# Side-chain swaps in a minibinder against a HipA N-terminal subdomain 1 protein

An asparagine in a surface loop stood out at this site, meeting the binder through both side-chain packing and a backbone hydrogen bond. It belonged to the target, a HipA N-terminal subdomain 1 domain-containing protein from Gammaproteobacteria.

Target sequence: MSNISRQGRVFANGKLAGLLTEYKEKTGAQKYTFEYDGDYIIQGGMPIGYHFPLTNEPYLYDVLHPFFTNLVSEGWVRVFQASKARLDKRDDFGLLLANGGDLIGAISVQPENKDMQQ

Starting minibinder, 73 residues: SYYRRLKERIEGRAARIFMALRERLGRDPTAEEVVDEYFRQNPGLAQRFRRSLLRLVESLSPEELVAIYRRLQ

The predicted pose of the binder on its target:
Amino acid sequence: MSNISRQGRVFANGKLAGLLTEYKEKTGAQKYTFEYDGDYIIQGGMPIGYHFPLTNEPYLYDVLHPFFTNLVSEGWVRVFQASKARLDKRDDFGLLLANGGDLIGAISVQPENKDMQQ
Amino acid sequence: SYYRRLKERIEGRAARIFMALRERLGRDPTAEEVVDEYFRQNPGLAQRFRRSLLRLVESLSPEELVAIYRRLQ
Repeated sequence: MSNISRQGRVFANGKLAGLLTEYKEKTGAQKYTFEYDGDYIIQGGMPIGYHFPLTNEPYLYDVLHPFFTNLVSEGWVRVFQASKARLDKRDDFGLLLANGGDLIGAISVQPENKDMQQ
Repeated sequence: SYYRRLKERIEGRAARIFMALRERLGRDPTAEEVVDEYFRQNPGLAQRFRRSLLRLVESLSPEELVAIYRRLQ
């Protein structure tokens, strides 16, 4: 049985575009889904990126897709952010949730639920 | 535009389901009945899409759904 570990709301140009979810399976493996928001689809939002054409079906991956990991800081900034957030510096998804509201560019990410991280 | 094609495909499928249910039930189906059948026929859909689909179908009158259906024949 897969449990939701953490979730982020993904915004494109200030509009809610979708939901990015991390699952932990009972085997210990992690899965990631991205699902476009239904209203974003109905109102004709632009795809968030080249590999994410608009669809009402979930995208499913065994790793956090590079589109999202590339939003996370690197180098000394990454280490600083990880220390401040009390996160492992290798935790791309955790860093995205903690710092995704302050990104420069069209895409931002906010935690869906502040205490659902396990 | 591409986004119009996705919305139009969604509306078309809803209209076809509406017409099939209407014939089977002998009455106009509710928006919830249409959405339930929509998801039954398409089990891969994101569950979070359900609320938005329901609002879309609710925004369409039976007359509009019939018109969409007939346009697609």

That asparagine, target N56, lay against binder L45, A46 and F49. Nearby, the target offered hydrophobic side chains (I41, I42, L54) and acidic ones (E35, D39, E57).

Structures and outcomes were computed rather than measured, so every verdict on binding is a prediction from a modelled interface. Each round applied script-chosen swaps to the incumbent, the best design so far, and was judged against it.

## Round 1: F49N+L56F

F49N+L56F had a large predicted cost for complex formation. In binder helix 3, F49 had rested against target N56, while L56 had grazed target I42. The variant could not be placed reliably. Losing the aromatic surface or enlarging the leucine could each have spoiled the fit, and the starting design stayed.

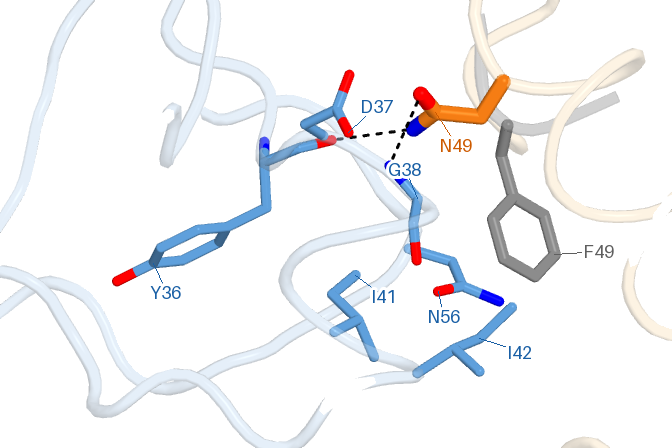
F49N near target G38, I41, I42 and N56, with the old side chain gray, the new one orange and target residues blue. Here and below, any dashes link polar atoms that lie close in one sampled model; the text follows the consensus of the predictions, so the two can differ.

## Round 2: F49Y

The F49Y variant was dropped, being predicted to bind far worse. It added only a hydroxyl to the ring that met target N56, yet no dependable complex emerged. This suggested that the site lacked either room or a hydrogen-bond partner for a polar tip.

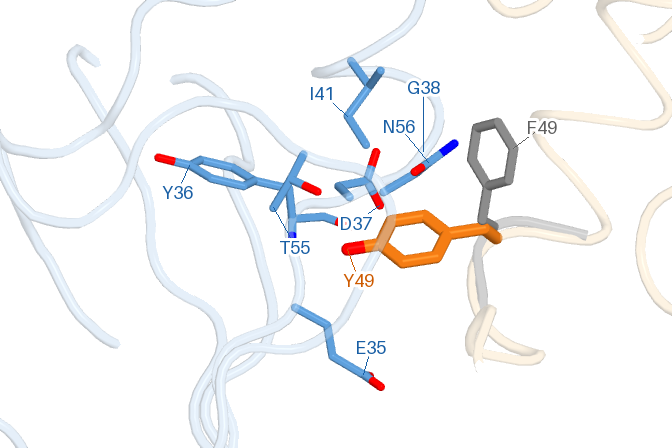
F49Y overlaid on the incumbent's pose, near target G38, I41 and N56.

## Round 3: A46W+R48V

Introducing A46W+R48V brought a steep decline in predicted binding. Binder loop residue A46 had nestled against target E35 and P58, its backbone hydrogen-bonded to that of N56, and R48 in helix 3 had leaned on target L19. The new contacts were uncertain. Tryptophan may have crowded the loop, although shortening the arginine could also have mattered.

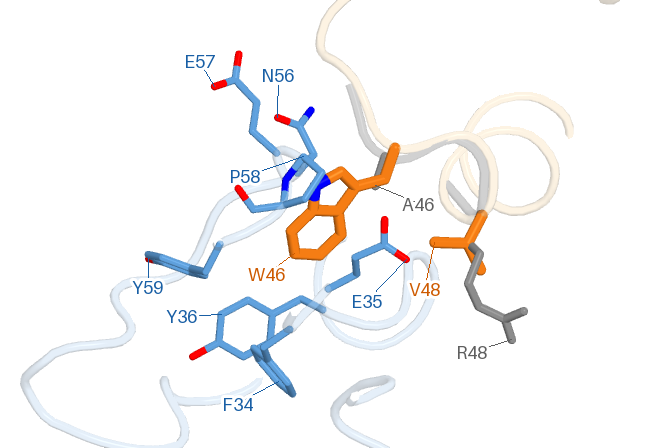
A46W+R48V overlaid on the incumbent's pose, near target E35, N56 and P58.

## Round 4: L6F+S52K

The computed consequence of L6F+S52K was a large loss of binding. L6 in binder helix 1 had fitted against target I41, L54 and T55, and S52 in helix 3 had hydrogen-bonded to the backbone and side chain of target D39. Either larger replacement might have overfilled its space, but no trustworthy structure showed which.

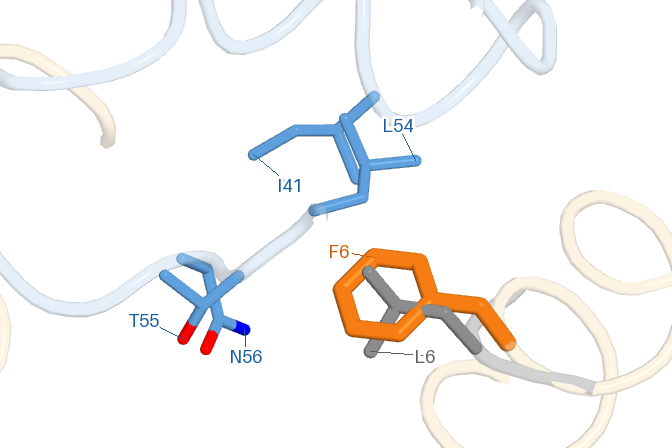
L6F overlaid on the incumbent's pose, near target I41, L54 and T55.

## Round 5: I10S+R48F

The I10S+R48F variant was discarded, with far worse predicted binding and no settled placement. In binder helix 1, I10 had lightly touched target I41, I42 and N56, so serine removed hydrophobic bulk at the interface's edge. Phenylalanine replaced a flexible, charged side chain beside target L19 with a rigid ring. Their effects could not be separated.

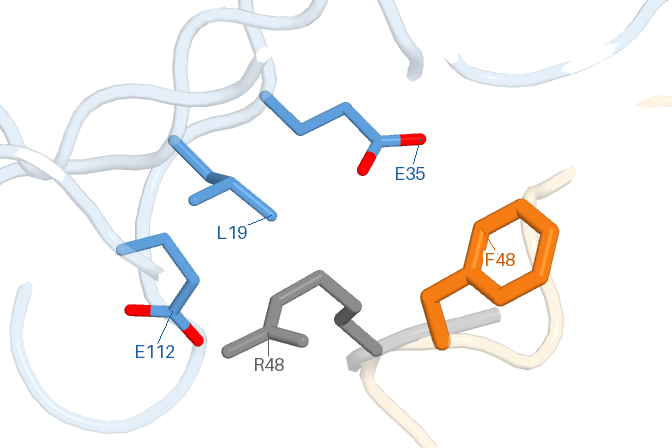
R48F overlaid on the incumbent's pose, near target L19 and E35.

## Round 6: L45A

Introducing L45A improved predicted binding and gave a new incumbent. The leucine in the binder loop had pressed against target N56, whereas alanine only brushed N56 and E57. Meanwhile, binder Y38 gained a hydrogen bond to target N56, and binder F49 gained packing against target I41. The smaller side chain apparently let other residues settle closer.

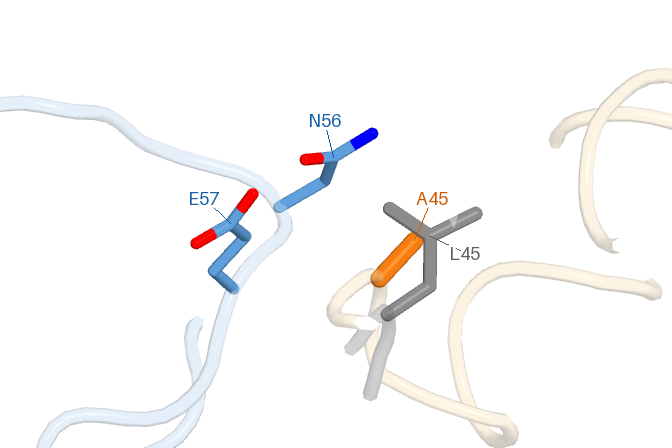
L45A beside target N56 and E57.

## Round 7: A46M

For complex formation, A46M meant a large predicted loss. The binder's alanine had sat against target E35 and P58 while its backbone bonded to N56, and the methionine variant had no reliable bound position. This lone swap suggested that such a close backbone approach left little room for a long side chain.

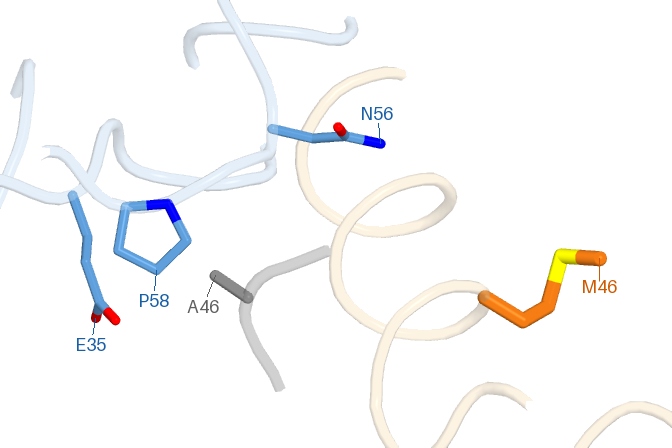
A46M overlaid on the incumbent's pose, near target E35, N56 and P58.

## Round 8: Y3D+K7R

The Y3D+K7R variant was a keeper, predicted to bind better, and became the incumbent. Near the binder's N-terminus, Y3 had lain against target M46 and P47, whereas D3 formed a backbone-to-backbone hydrogen bond with target G44. In helix 1, R7 preserved the lysine's packing against target I42 and added a hydrogen bond to its backbone, a role suited to the donor-rich guanidinium group. Either new bond could have contributed.

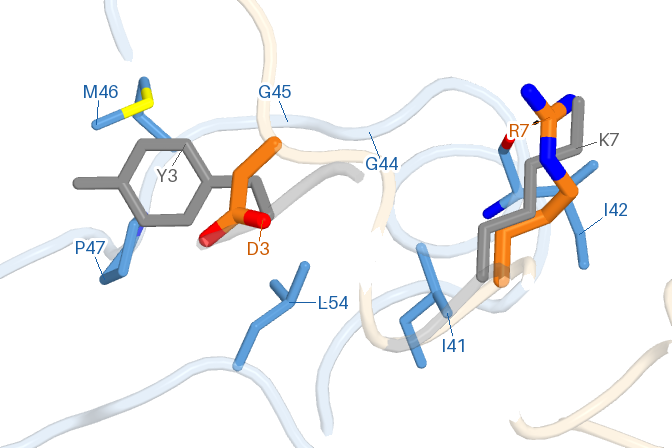
Y3D+K7R beside target I42, G44, M46 and P47.

## Round 9: S52R

Introducing S52R produced a sharp decline in modelled binding. The binder's serine had tucked against target G38 and hydrogen-bonded to D39, while the arginine's contacts could not be established. Although its charge complemented aspartate, arginine was probably too long for this spot, as lysine may have been in round 4.

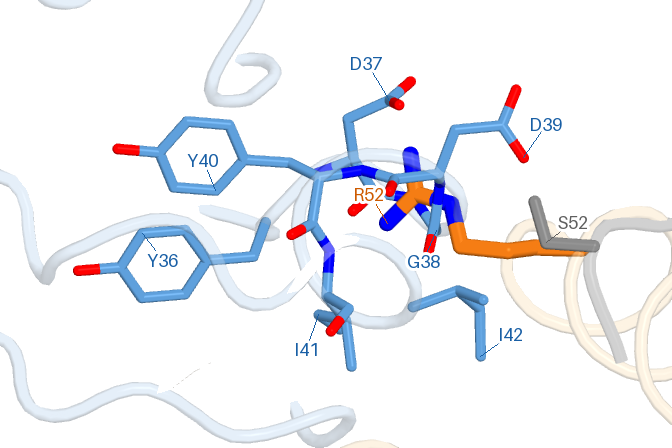
S52R overlaid on the incumbent's pose, near target G38 and D39.

## Round 10: R7F+R48L

The predicted result of R7F+R48L was a large loss of binding, with no credible bound arrangement. Binder R7 had hydrogen-bonded to target I42, and binder R48 by now made a salt bridge with target E35 besides touching L19. Neither hydrophobic replacement could supply those polar interactions, which plausibly explained the loss.

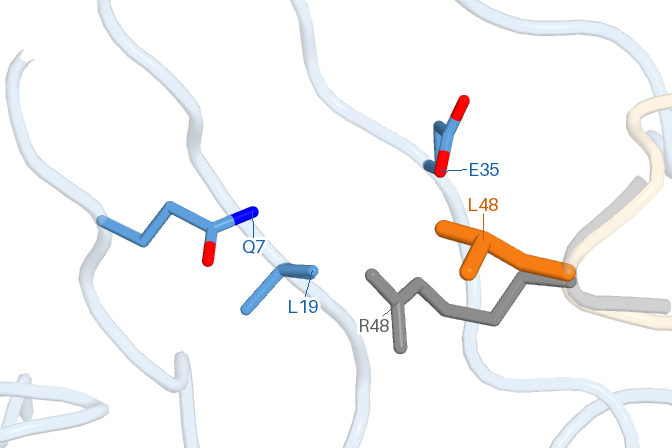
R48L overlaid on the incumbent's pose, near target Q7, L19 and E35.

## Round 11: R48K+F49I

The R48K+F49I variant was dropped for far weaker predicted binding, its position on the target uncertain. Binder F49 had by this stage spanned target G38, I41, I42 and N56, a surface that a smaller, branched isoleucine might not cover. Lysine kept the charge facing target E35 but had less reach, so neither swap could be blamed alone.

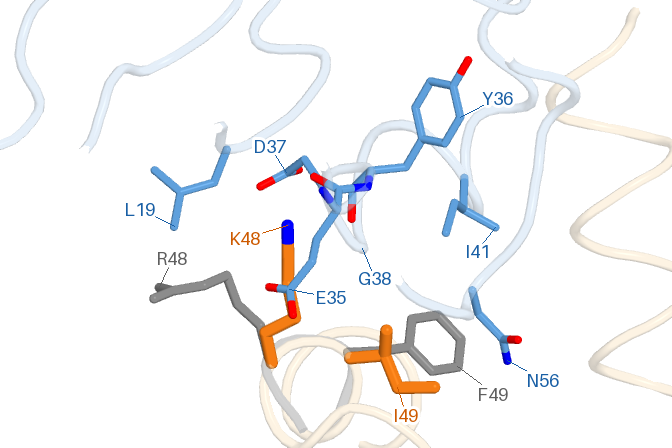
R48K+F49I overlaid on the incumbent's pose, near target L19, E35, I41 and N56.

## Round 12: Y2W+F49W

Introducing Y2W+F49W caused a large drop in expected binding and left the new contacts unresolved. Binder loop residue Y2 had only skimmed target G44 and M46, whereas F49 was closely surrounded. An oversized ring at position 49 was therefore the likelier cause, though it was not tested alone.

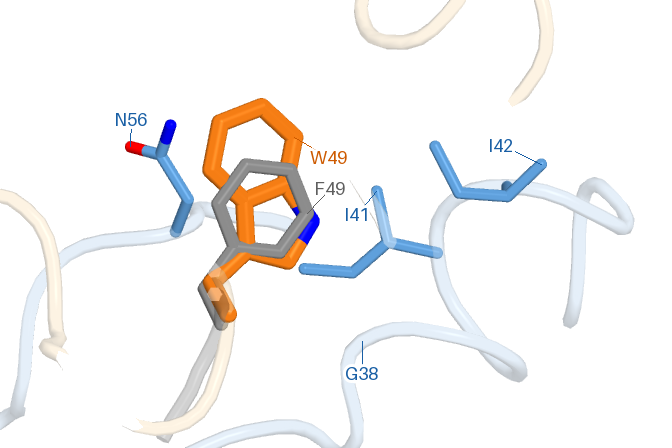
F49W beside target G38, I41, I42 and N56.

## Round 13: A46Y+F49Y

A46Y+F49Y carried a heavy predicted penalty for complex formation and yielded no dependable structure. It repeated the unfavorable hydroxyl of round 2 and put a ring where the binder's alanine had met target P58. Both swaps may have obstructed the approach to target N56.

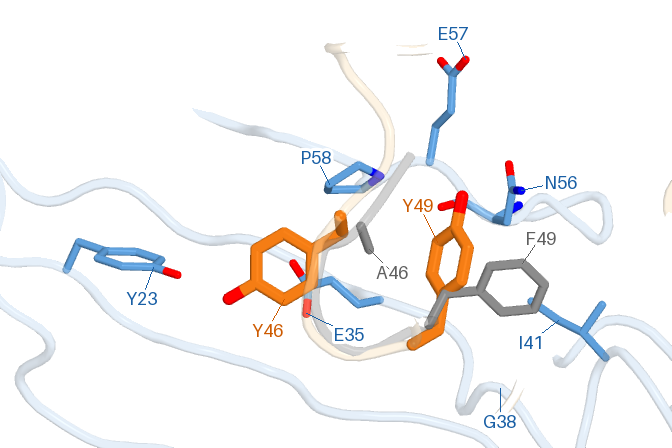
A46Y+F49Y overlaid on the incumbent's pose, near target E35, I41, N56 and P58.

## Round 14: A45M

The A45M variant was set aside, being predicted to bind worse. Methionine restored the binder loop's packing against target N56, and binder Y2 gained contact with target Q43, but the hydrogen bond from binder Y38 to N56 disappeared. Mirroring round 6, this suggested that the bond was worth more than extra packing at position 45.

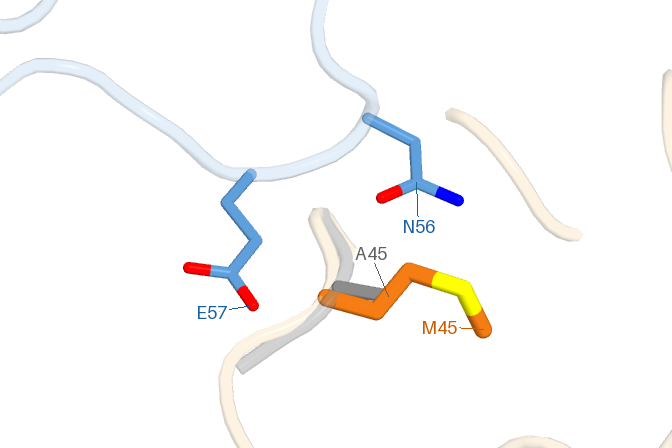
A45M beside target N56 and E57.

## Round 15: R13Q+G44R

Introducing R13Q+G44R gave an improvement in predicted binding, and both swaps were carried forward. Binder loop residue G44 had made only glancing contact with target N56, E57 and P58, whereas R44 lay along E57 and formed a salt bridge with it. Position 13 in helix 1 had no persistent target contact before or after, making the new charge pair the likelier, though unproven, explanation.

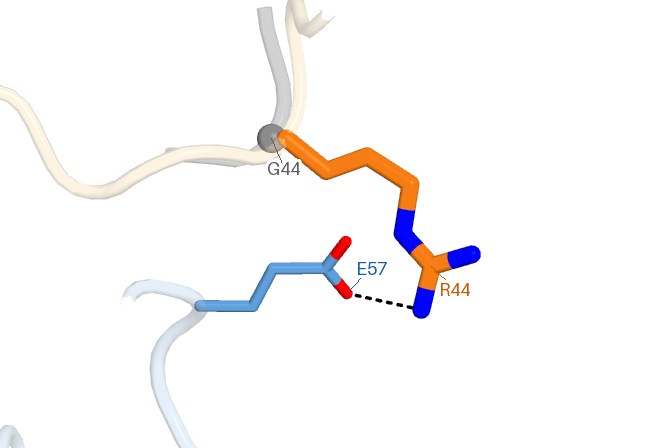
G44R beside target E57.

## Round 16: R7L+R44M

The modelled consequence of R7L+R44M was a loss of binding. Binder L7 still touched target I42, and M44 still touched target E57, but the hydrogen bond and salt bridge made by the arginines were gone. Packing alone seemed insufficient at one or both positions.

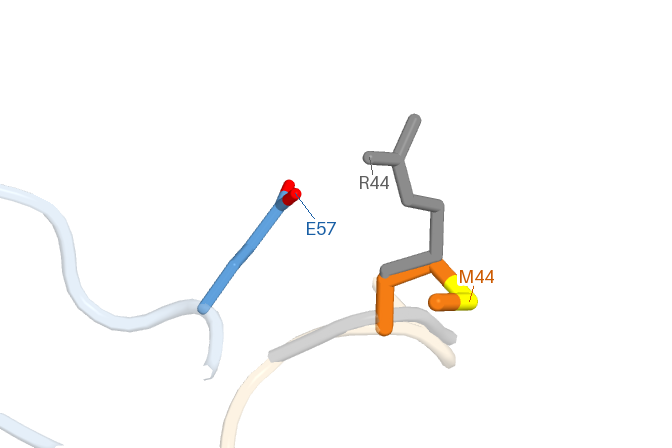
R44M beside target E57.

## Round 17: R7K+A46S

The R7K+A46S variant showed neither a clear gain nor a clear loss in predicted binding, so the incumbent stayed. Binder K7 remained against target I42 without the hydrogen bond. Binder S46 kept the contacts with target N56 and P58 and added a hydrogen bond to E35, while binder D3 gained contact with target L54. These changes may have offset each other, and serine appeared small enough to fit.

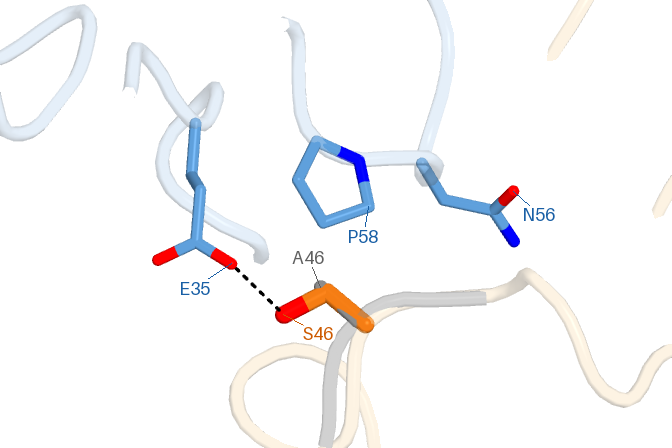
A46S beside target E35, N56 and P58.

## Round 18: R16M

Introducing R16M brought no appreciable shift in predicted binding, and the swap was not kept. Neither side chain at this position in binder helix 1 contacted the target consistently, which fitted the neutral result.

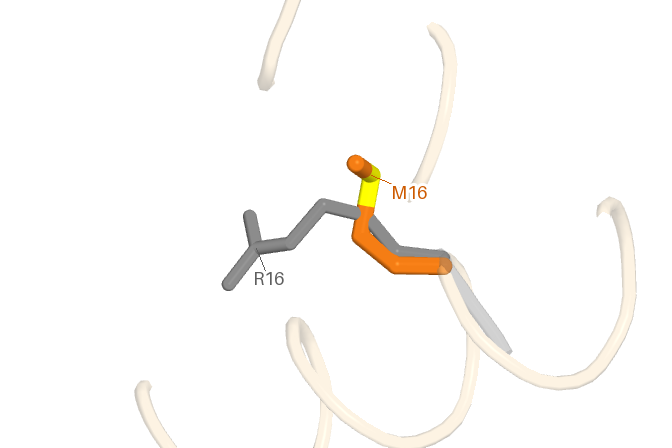
R16M, with no target residue close enough to be drawn.

## The final design: Y3D+K7R+R13Q+G44R+L45A

The best design combined the swaps of rounds 6, 8 and 15. It was predicted to bind far better than the start, and its interface was modelled with confidence.

Final sequence: SYDRRLRERIEGQAARIFMALRERLGRDPTAEEVVDEYFRQNPRAAQRFRRSLLRLVESLSPEELVAIYRRLQ

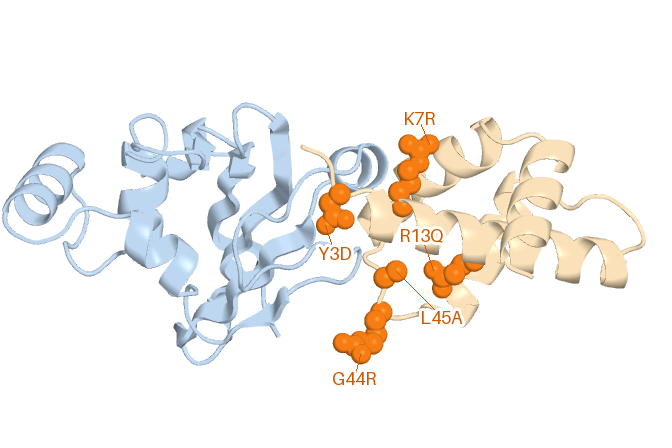
The final complex, with the target pale blue, the binder pale orange and side chains that differ from the start as orange spheres.

The predictions favored a closely fitted hydrophobic center: binder F49 against target G38, I41, I42 and N56, binder L6 against target I41, L54 and T55, and binder L56 against target I42. Beside it they favored small binder residues. A45 apparently let Y38 reach target N56, alanine or perhaps serine at 46 preserved the backbone bond to N56, and S52 hydrogen-bonded to target D39.

Around that center, the favored design paired binder R44, R48 and R55 with target E57, E35 and D39, respectively, while binder D3 and R7 hydrogen-bonded to the target backbone at G44 and I42. The predictions argued against replacing F49 and against long side chains at 45, 46 or 52. They also disfavored hydrophobic replacements for the arginines at 7, 44 and 48, although that evidence came only from combined swaps.